Mutations in a minibinder against a UBP-type domain-containing protein

The target is a UBP-type domain-containing protein from Actinomycetes.

Target sequence: MRSRARRATRRAQDPAAPATCEHLAASEAPNVLPEPRTPGRCEGCAELGEETWAHLRVCLVCGHLGCCDSSPHQHATEHFRRTGHPVMRSAEPGESWRWCYIDHLVG

Starting binder sequence: QLHRRLSRDEKRSIAHRFPMLIVEIFENEGKPPPIDDYIMFYLEALKTRNLRELRRLMKRFFRKVHRKYGLSDRAKRDVDAYFAQ

A model of the two together, with the target as the first chain:
Amino acid sequence: MRSRARRATRRAQDPAAPATCEHLAASEAPNVLPEPRTPGRCEGCAELGEETWAHLRVCLVCGHLGCCDSSPHQHATEHFRRTGHPVMRSAEPGESWRWCYIDHLVG
Amino acid sequence: QLHRRLSRDEKRSIAHRFPMLIVEIFENEGKPPPIDDYIMFYLEALKTRNLRELRRLMKRFFRKVHRKYGLSDRAKRDVDAYFAQ
């Protein structure tokens, strides 16, 4: 118990975190992603016959379009857990941030 | 000290490390990490000017997720220890 808390505290105070990681760097290439199977919709929600997502995320490895973690089903994170694809970006208008699930970095 | 203007690199470092503490807390409580809340915190943190503003944001963020996800009093103690440094 205490060792986990101390380890987490120590890690939070390590020197400056990197500005990027290998996964984020690889995702910066001007790649053409496959067309989404369900343009403008969460693929997993569509398979359930639902439209319950709050926001959408796109996988930068395969183009999967999944709902965010504030959504009931969290299909984008489920996709990461299933595939290991490390980086997604916001699919919302005016947002350009990316997230690396492996390194816990925003790019 | 708390009013010193923070560089972008300093903000990025803190904005990464504090949520890592939060992720560990969620793991210890058997809960999936709050990824969307993490991302929103990170983006807001980059907009702060100095350590006082950043620490205020960090405390507000933790209070929000502590309540929202029902985290333990132990989680509060871990975060208090972070701020005591």

All structures and binding changes here are computed rather than measured, and reflect how a structure prediction model rates each variant's interface.

What does E27D+R74G do to the starting binder, the first baseline? Binder Glu27 only grazes target Arg4, and binder Arg74 has no steady contact.

Result: The variant ranks about level and is not kept. Asp27 forms a salt bridge with target Arg4, apparently to little effect, while Gly74 stays out of the interface.

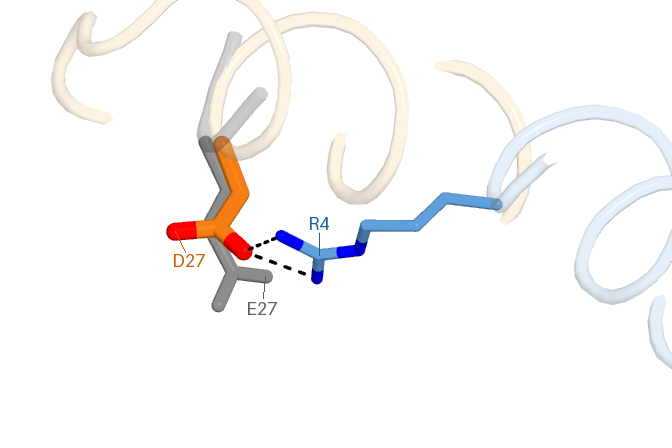
E27D beside target Arg4, with the old side chain gray, the new one orange and target residues blue. Only one of the repeated predictions is pictured each time, with dashes for its possible hydrogen bonds; the text counts only contacts that most of the models share.

How does I39L+Y82I fare? Binder Ile39, in helix 2, rests against target Trp97 and Trp99, and binder Tyr82, in helix 4, against target Ala12 and Gln13.

Result: The pair is predicted to be severely damaging. The model cannot place this binder reliably. Leucine branches farther from the backbone than isoleucine and may fit the tryptophans poorly, but losing the tyrosine ring could also matter.

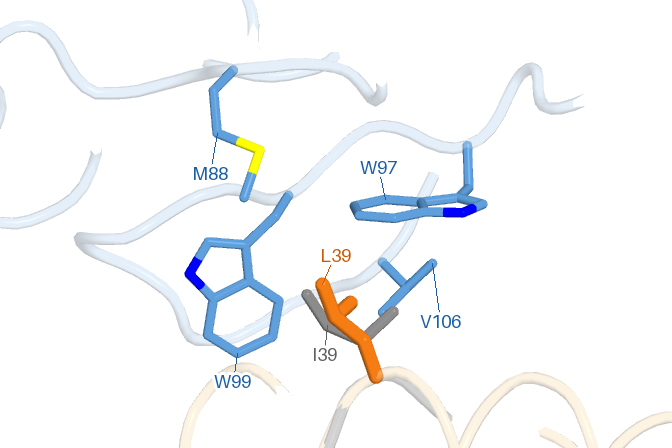
I39L laid onto the earlier pose, with target Met88, Trp97, Trp99 and Val106.

What about E24D+E27W in helix 1? Binder Glu24 touches target Ala8 and forms a salt bridge with Arg11, while binder Glu27 brushes target Arg4.

Result: This variant ranks lower. Trp27 reaches target His104, but the shorter Asp24 has no steady partner, and binder Arg12 leaves target Ala19. The new aromatic contact may not repay these losses.

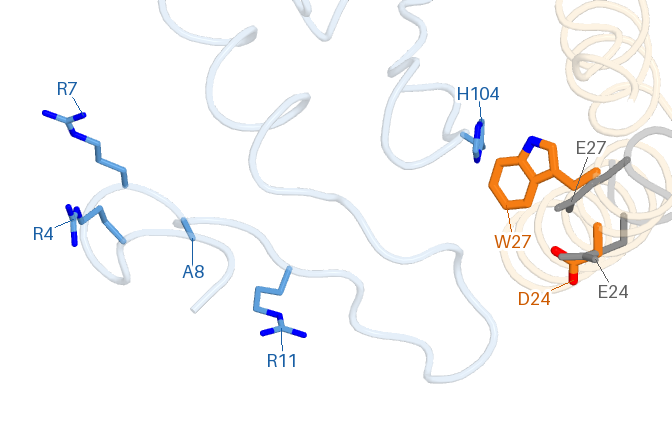
E24D+E27W with target Arg4, Ala8, Arg11 and His104.

What follows from E24I+N28F+L43S? Binder Glu24 pairs with target Arg11, binder Asn28 hydrogen-bonds to target Arg4, and binder Leu43, in helix 2, lies against target Trp97.

Result: These mutations are expected to hurt. No dependable pose emerges. Two polar interactions become impossible and serine offers tryptophan little nonpolar surface, any of which could contribute.

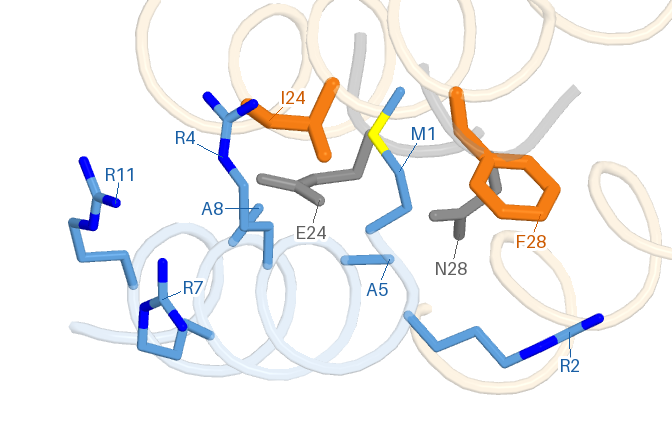
E24I+N28F near target Arg4, Arg7, Ala8 and Arg11.

How does M20Q+I39L compare? Binder Met20, in helix 1, touches target His104, and binder Ile39 meets target Trp97 and Trp99.

Result: The combination is computed to be unfavorable, and its placement is uncertain. I39L appears in a second setback, which casts suspicion on it without separating it from the more polar Gln20.

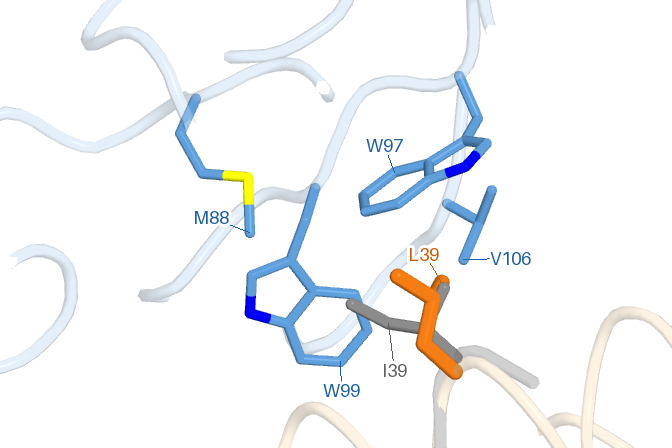
I39L among target Met88, Trp97, Trp99 and Val106.

What happens with R12V+I39W? Binder Arg12, in helix 1, leans on target Ala19, and binder Ile39 on the same two target tryptophans.

Result: The variant ranks below the baseline. Its contacts cannot be read with confidence. A bulky indole at position 39 might crowd a site that suits isoleucine, though Val12 may share the blame.

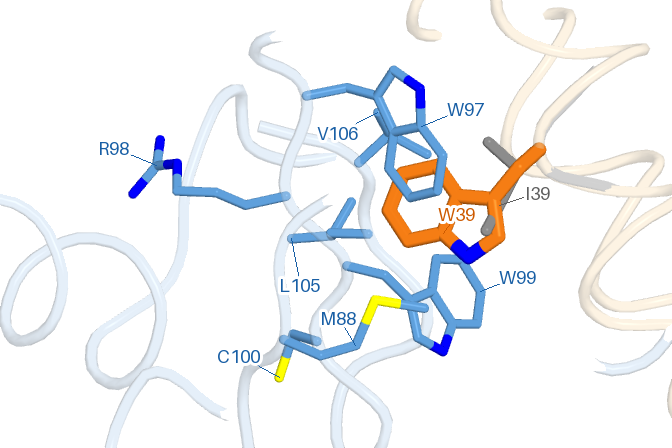
I39W laid onto the earlier pose, with target residues including Trp97, Trp99 and Val106.

Where does L43Y+D78L land? Binder Leu43 contacts target Trp97, while binder Asp78, in helix 4, skims target Ala5 and Thr9.

Result: It is predicted to be damaging, so the starting design remains the baseline. The model settles on no clear arrangement. Tyrosine may be too large or polar at position 43, or Leu78 may leave a greasy side chain exposed.

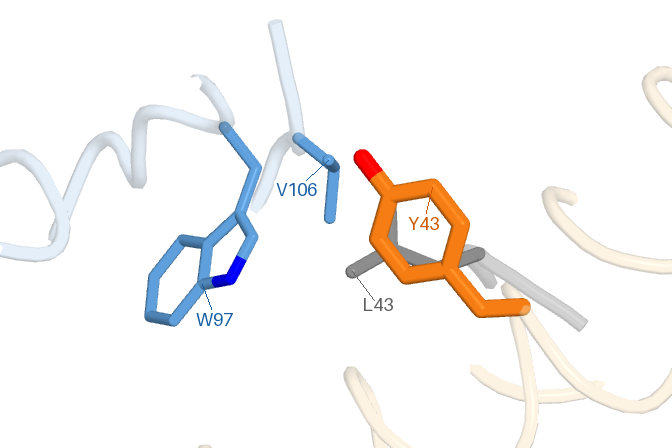
L43Y beside target Trp97 and Val106.

What does R12L+Y38L do? Binder Arg12 touches target Ala19. Binder Tyr38, in helix 2, lies against target Trp99 and Val106 and hydrogen-bonds to the backbone of His104.

Result: The variant ranks far higher and becomes the baseline. Leu12 keeps the contact with target Ala19, and Leu38 with Trp99. The pose shifts, bringing binder Asp9, Val23 and Tyr42 against target Ala19, His104 and Trp99, respectively. A smaller residue at 38 may let the helices settle more snugly, and leucine suits the methyl group of Ala19, but neither mutation is tested alone.

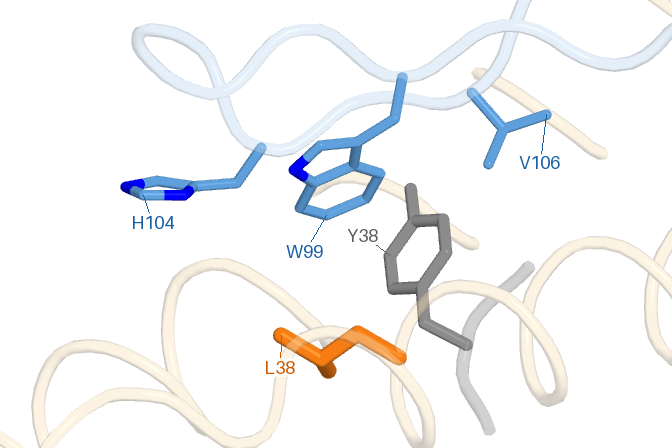
Y38L with target Trp99, His104 and Val106.

How does L12F+L43F fare on this baseline? Binder Leu12 sits against target Ala19, and binder Leu43 against target Trp97.

Result: The pair is expected to hurt badly. Both phenylalanines keep those partners, and Phe43 adds target Val106, yet the pose moves and binder Asp9 loses target Ala19. The contacts hardly explain so large a drop; perhaps the rings disturb how the helices sit.

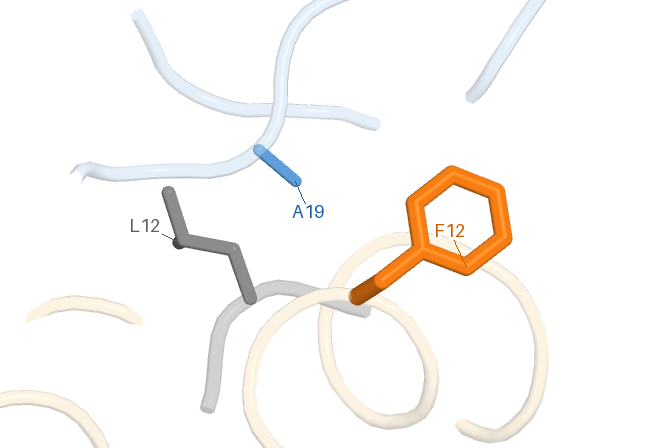
L12F at target Ala19, with the old binder laid onto the new pose.

What about R4Y+I39L+L43V? Binder Arg4, in a loop, has no steady partner. Binder Ile39 contacts target Trp97, Trp99 and Val106, and binder Leu43 shares Trp97.

Result: This set is computed to be strongly unfavorable. The binder adopts a different pose, in which Leu39 just reaches target Val106, Val43 grazes target Ala17 and Tyr4 stays unengaged. Losing the nonpolar fit of these positions against the tryptophans is a plausible cause.

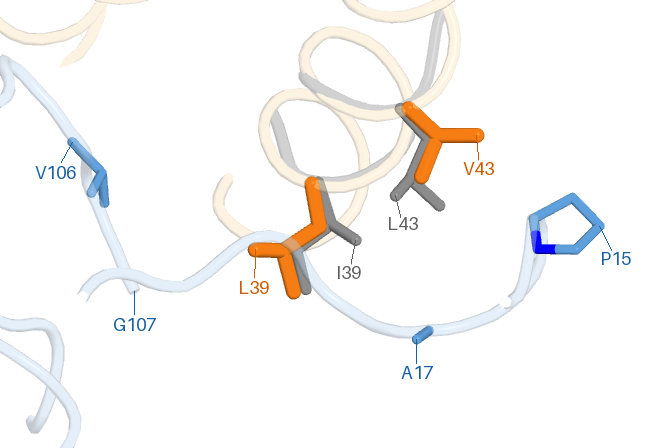
I39L+L43V with target Pro15, Ala17, Val106 and Gly107, the old binder laid onto the new pose.

What comes of P19V+N28E+Q85N? In the baseline, binder Pro19 and Asn28 in helix 1 and Gln85 at the chain's end all lack steady target contacts.

Result: The mutations are predicted to be advantageous, and all three join the baseline. In a shifted pose, Glu28 forms a salt bridge with target Arg7, as does binder Glu24, and binder Met20 meets target Arg10. Val19 lightly touches target His104, and Asn85 target Arg11 and Gln13. Charge pairing may contribute, as may removing a proline, which interrupts helical hydrogen bonding.

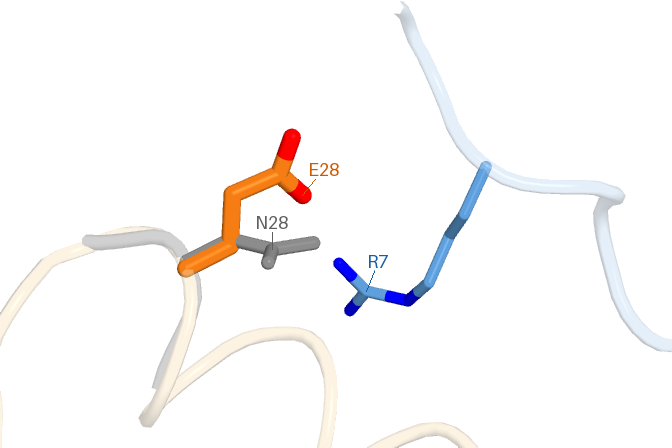
N28E beside target Arg7, with the old binder laid onto the new pose.

How does E28W+R74E compare? Binder Glu28 pairs with target Arg7, and binder Arg74 makes glancing contact with target Arg6 and Arg7.

Result: The ranking hardly moves, and the baseline stays. Trp28 lies against target Arg4 and Arg7, while Glu74 touches target Met1 and pairs with Arg4. Binder Met20 and Glu24 lose target Arg10, so gains and losses may cancel.

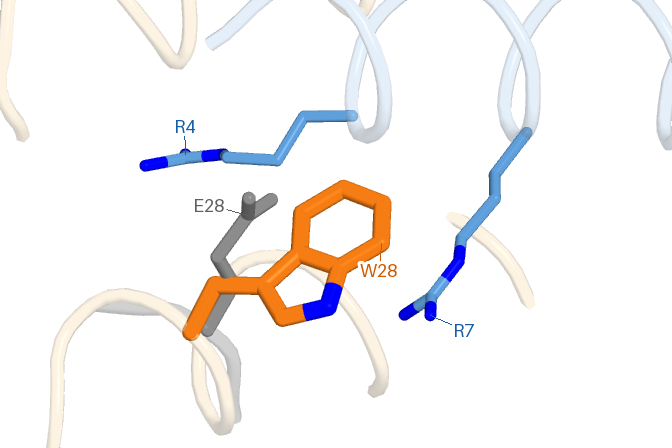
E28W with target Arg4 and Arg7.

What is the effect of V23L+E27L+E28D in helix 1? Binder Val23 touches target His104, binder Glu27 has no steady partner, and binder Glu28 pairs with target Arg7.

Result: The set is predicted to be tolerated but is not carried forward. Leu23 retains target His104, Leu27 stays free, and Asp28 forms salt bridges with target Arg4 and Arg7. Both contacting positions keep their chemical character, which may explain the tie.

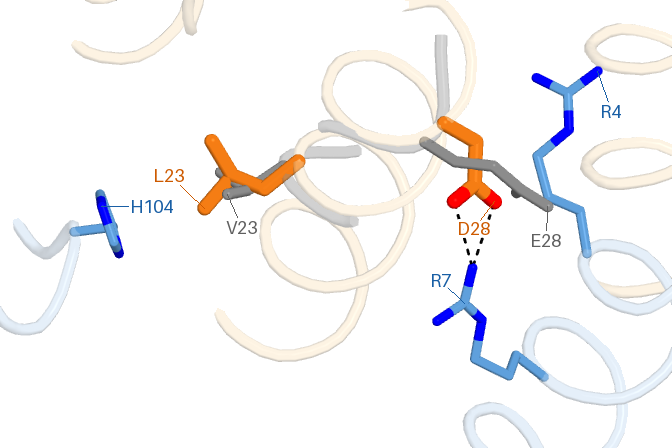
E28D+V23L with target Arg4, Arg7 and His104.

Where does E24D+Y82H land? Binder Glu24 forms salt bridges with target Arg7 and Arg10. Binder Tyr82 lies along target Arg10, Arg11 and Ala12, with a hydrogen bond between its backbone and that of Ala12.

Result: It ranks alongside the baseline, which stands. Asp24 touches target Arg7 without either salt bridge, and His82 only brushes target Arg11. The lost interactions seem dispensable in this setting.

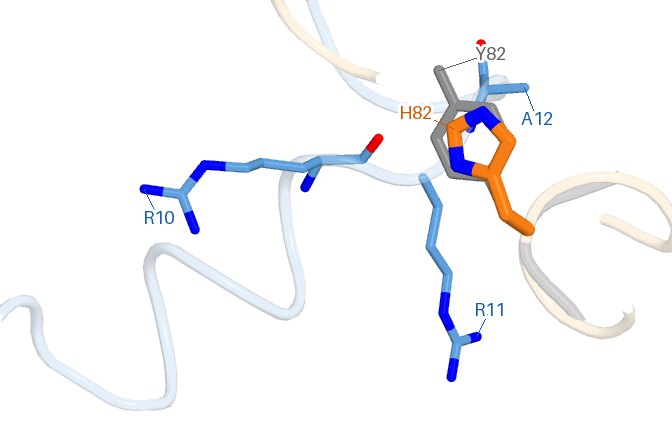
Y82H near target Arg10, Arg11 and Ala12.

What does Y42V+N85W do? Binder Tyr42, in helix 2, spans target Trp99, His104, Leu105 and Val106 and hydrogen-bonds to the His104 backbone. Binder Asn85 skims target Arg11 and Gln13.

Result: The pair is expected to hurt. Val42 reaches only target Val106, while Trp85 rests on target Thr9 and Gln13 and makes a backbone hydrogen bond to the latter. The likelier cause is valine's inability to replace the broad ring and hydroxyl of tyrosine, although the mutations are not separated.

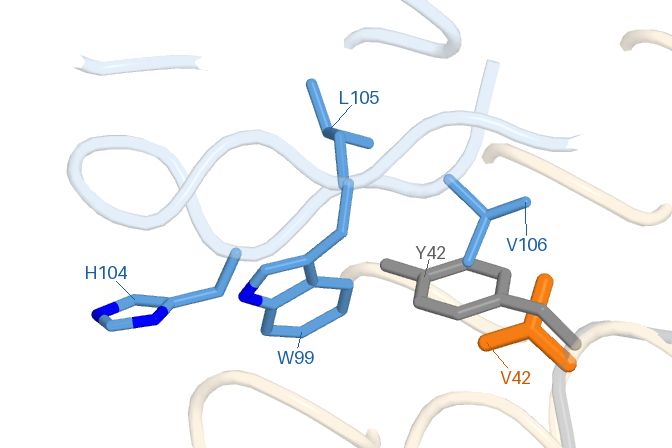
Y42V with target Trp99, His104, Leu105 and Val106.

What about S13A+E28Q+Y82F? Binder Ser13, in helix 1, hydrogen-bonds to the backbone of target Ala17. Binder Glu28 pairs with target Arg7, and binder Tyr82 lines target Arg10 to Ala12.

Result: The change is computed to be neutral and is not adopted. Ala13 grazes target Ala17, and Gln28 and Phe82 have no lasting contacts. The pose shifts and binder Met20 finds target His104, perhaps offsetting some losses.

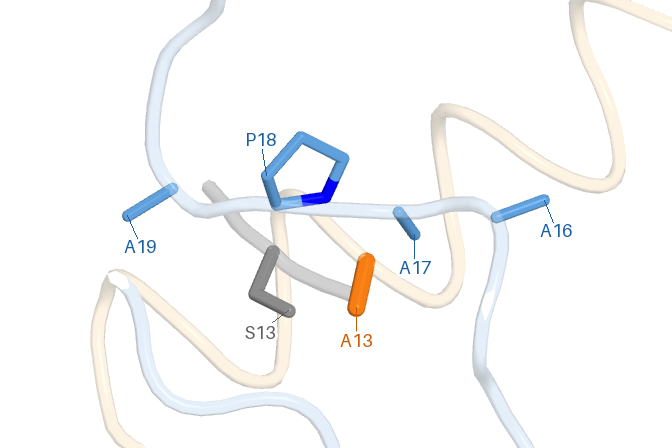
S13A beside target Ala16, Ala17, Pro18 and Ala19.

How does D36N+D78A+Y82A fare? Binder Asp36, in helix 2, forms a salt bridge with target Arg57 and hydrogen bonds with Asp69 and Ser70. Binder Asp78 has no steady contact, and binder Tyr82 lines target Arg10 to Ala12.

Result: The variant ranks lower. Asn36 hydrogen-bonds to target Arg57 and Ser70 but loses the charge pairing and Asp69. Neither alanine engages the target, and binder Glu24 loses its salt bridges as the pose shifts. A thinner network at 36, the missing ring at 82, or both could be responsible.

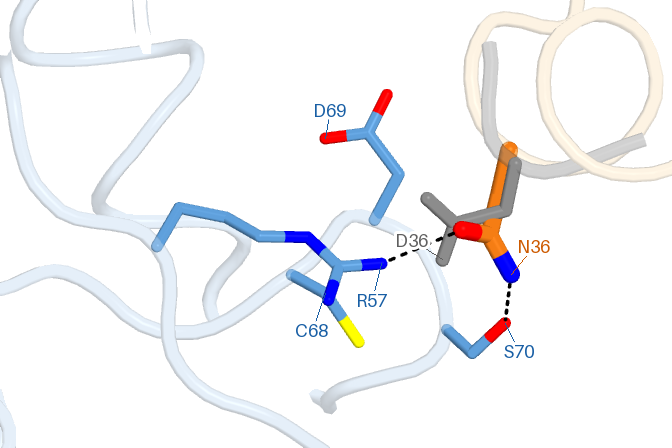
D36N with target Arg57, Cys68, Asp69 and Ser70.

What follows from S13A+H16R+E24R in helix 1? Binder Ser13 bonds to the backbone of target Ala17. Binder His16 touches target Ala17 and Leu105 and hydrogen-bonds to the backbones of Pro18 and Asp103. Binder Glu24 pairs with target Arg7 and Arg10.

Result: These mutations are predicted to be tolerated, leaving the baseline unchanged. In a shifted pose, Arg16 keeps target Asp103 and Leu105, Ala13 scarcely meets Ala17, and Arg24 has no steady partner. Binder Glu28 also loses target Arg7, again suggesting that these salt bridges are not essential.

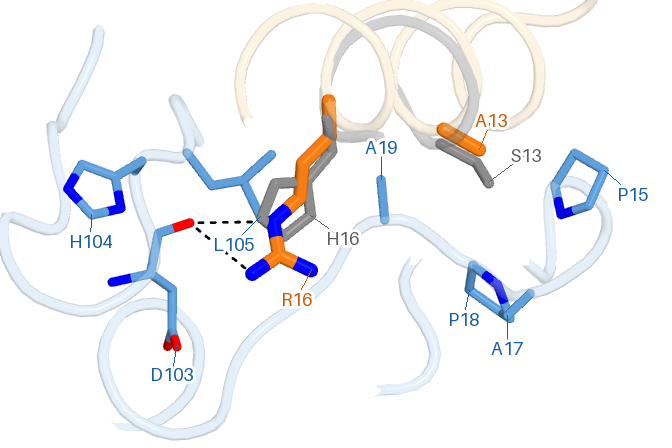
H16R+S13A with target residues including Ala17, Pro18, Asp103 and Leu105.

What happens with D36T+R74E+A84Y? Binder Asp36 links target Arg57, Asp69 and Ser70. Binder Arg74 brushes target Arg6 and Arg7, and binder Ala84, in the tail, has no steady contact.

Result: The variant ranks about the same and is not kept. Thr36 hydrogen-bonds to target Arg57 and Asp69, and binder Ile35 adds a backbone hydrogen bond to that aspartate. Glu74 and Tyr84 remain unengaged. Hydrogen bonding may be compensating for the lost charge at 36.

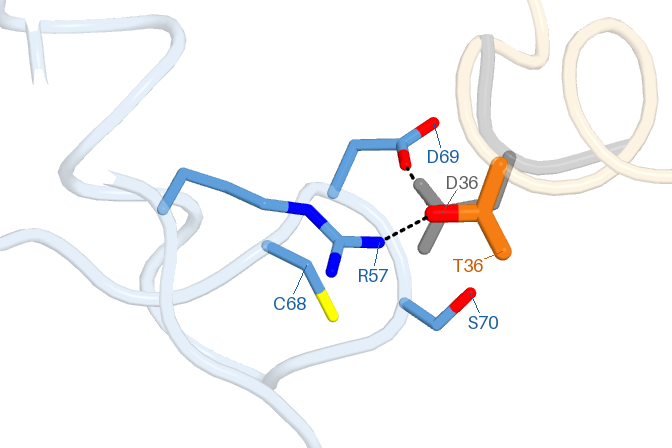
D36T with target Arg57, Cys68, Asp69 and Ser70.

The best design overall carries R12L+P19V+N28E+Y38L+Q85N. It ranks far higher than the start, and its interface is predicted with confidence.

Final binder sequence: QLHRRLSRDEKLSIAHRFVMLIVEIFEEEGKPPPIDDLIMFYLEALKTRNLRELRRLMKRFFRKVHRKYGLSDRAKRDVDAYFAN

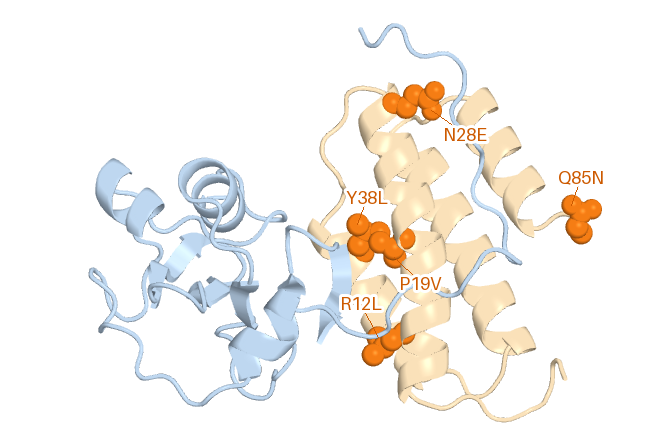
The whole final complex, target pale blue and binder pale orange, with side chains that differ from the start as orange spheres.

What does this target want from a binder?

The predictions favor a closely fitted nonpolar face on helix 2, with binder Ile35, Leu38, Ile39, Tyr42 and Leu43 covering the patch around target Trp97, Trp99 and Val106. Shape seems to matter as much as hydrophobicity. Every variant that changes position 39, 42 or 43 ranks lower, though always alongside other mutations. The largest gain comes with leucine at both 38 and 12, the latter facing target Ala19.

They also favor a small polar residue at binder position 36 that bonds to both target Arg57 and Asp69, as aspartate and threonine do. At 16, histidine or arginine can reach the backbone of target Asp103 and lie against Leu105. Acids at 24 and 28 complement the target's arginine-rich N-terminal stretch, but on the final design those salt bridges appear replaceable. Position 82 accepts tyrosine, histidine or phenylalanine, whereas variants without a ring there rank lower.

The predictions argue against leucine or tryptophan at 39, shrinking Tyr42 to valine, and replacing Leu43 with either an aromatic or a smaller residue. Extra contacts at the edges are not expected to rescue a poor fit against the target's tryptophans.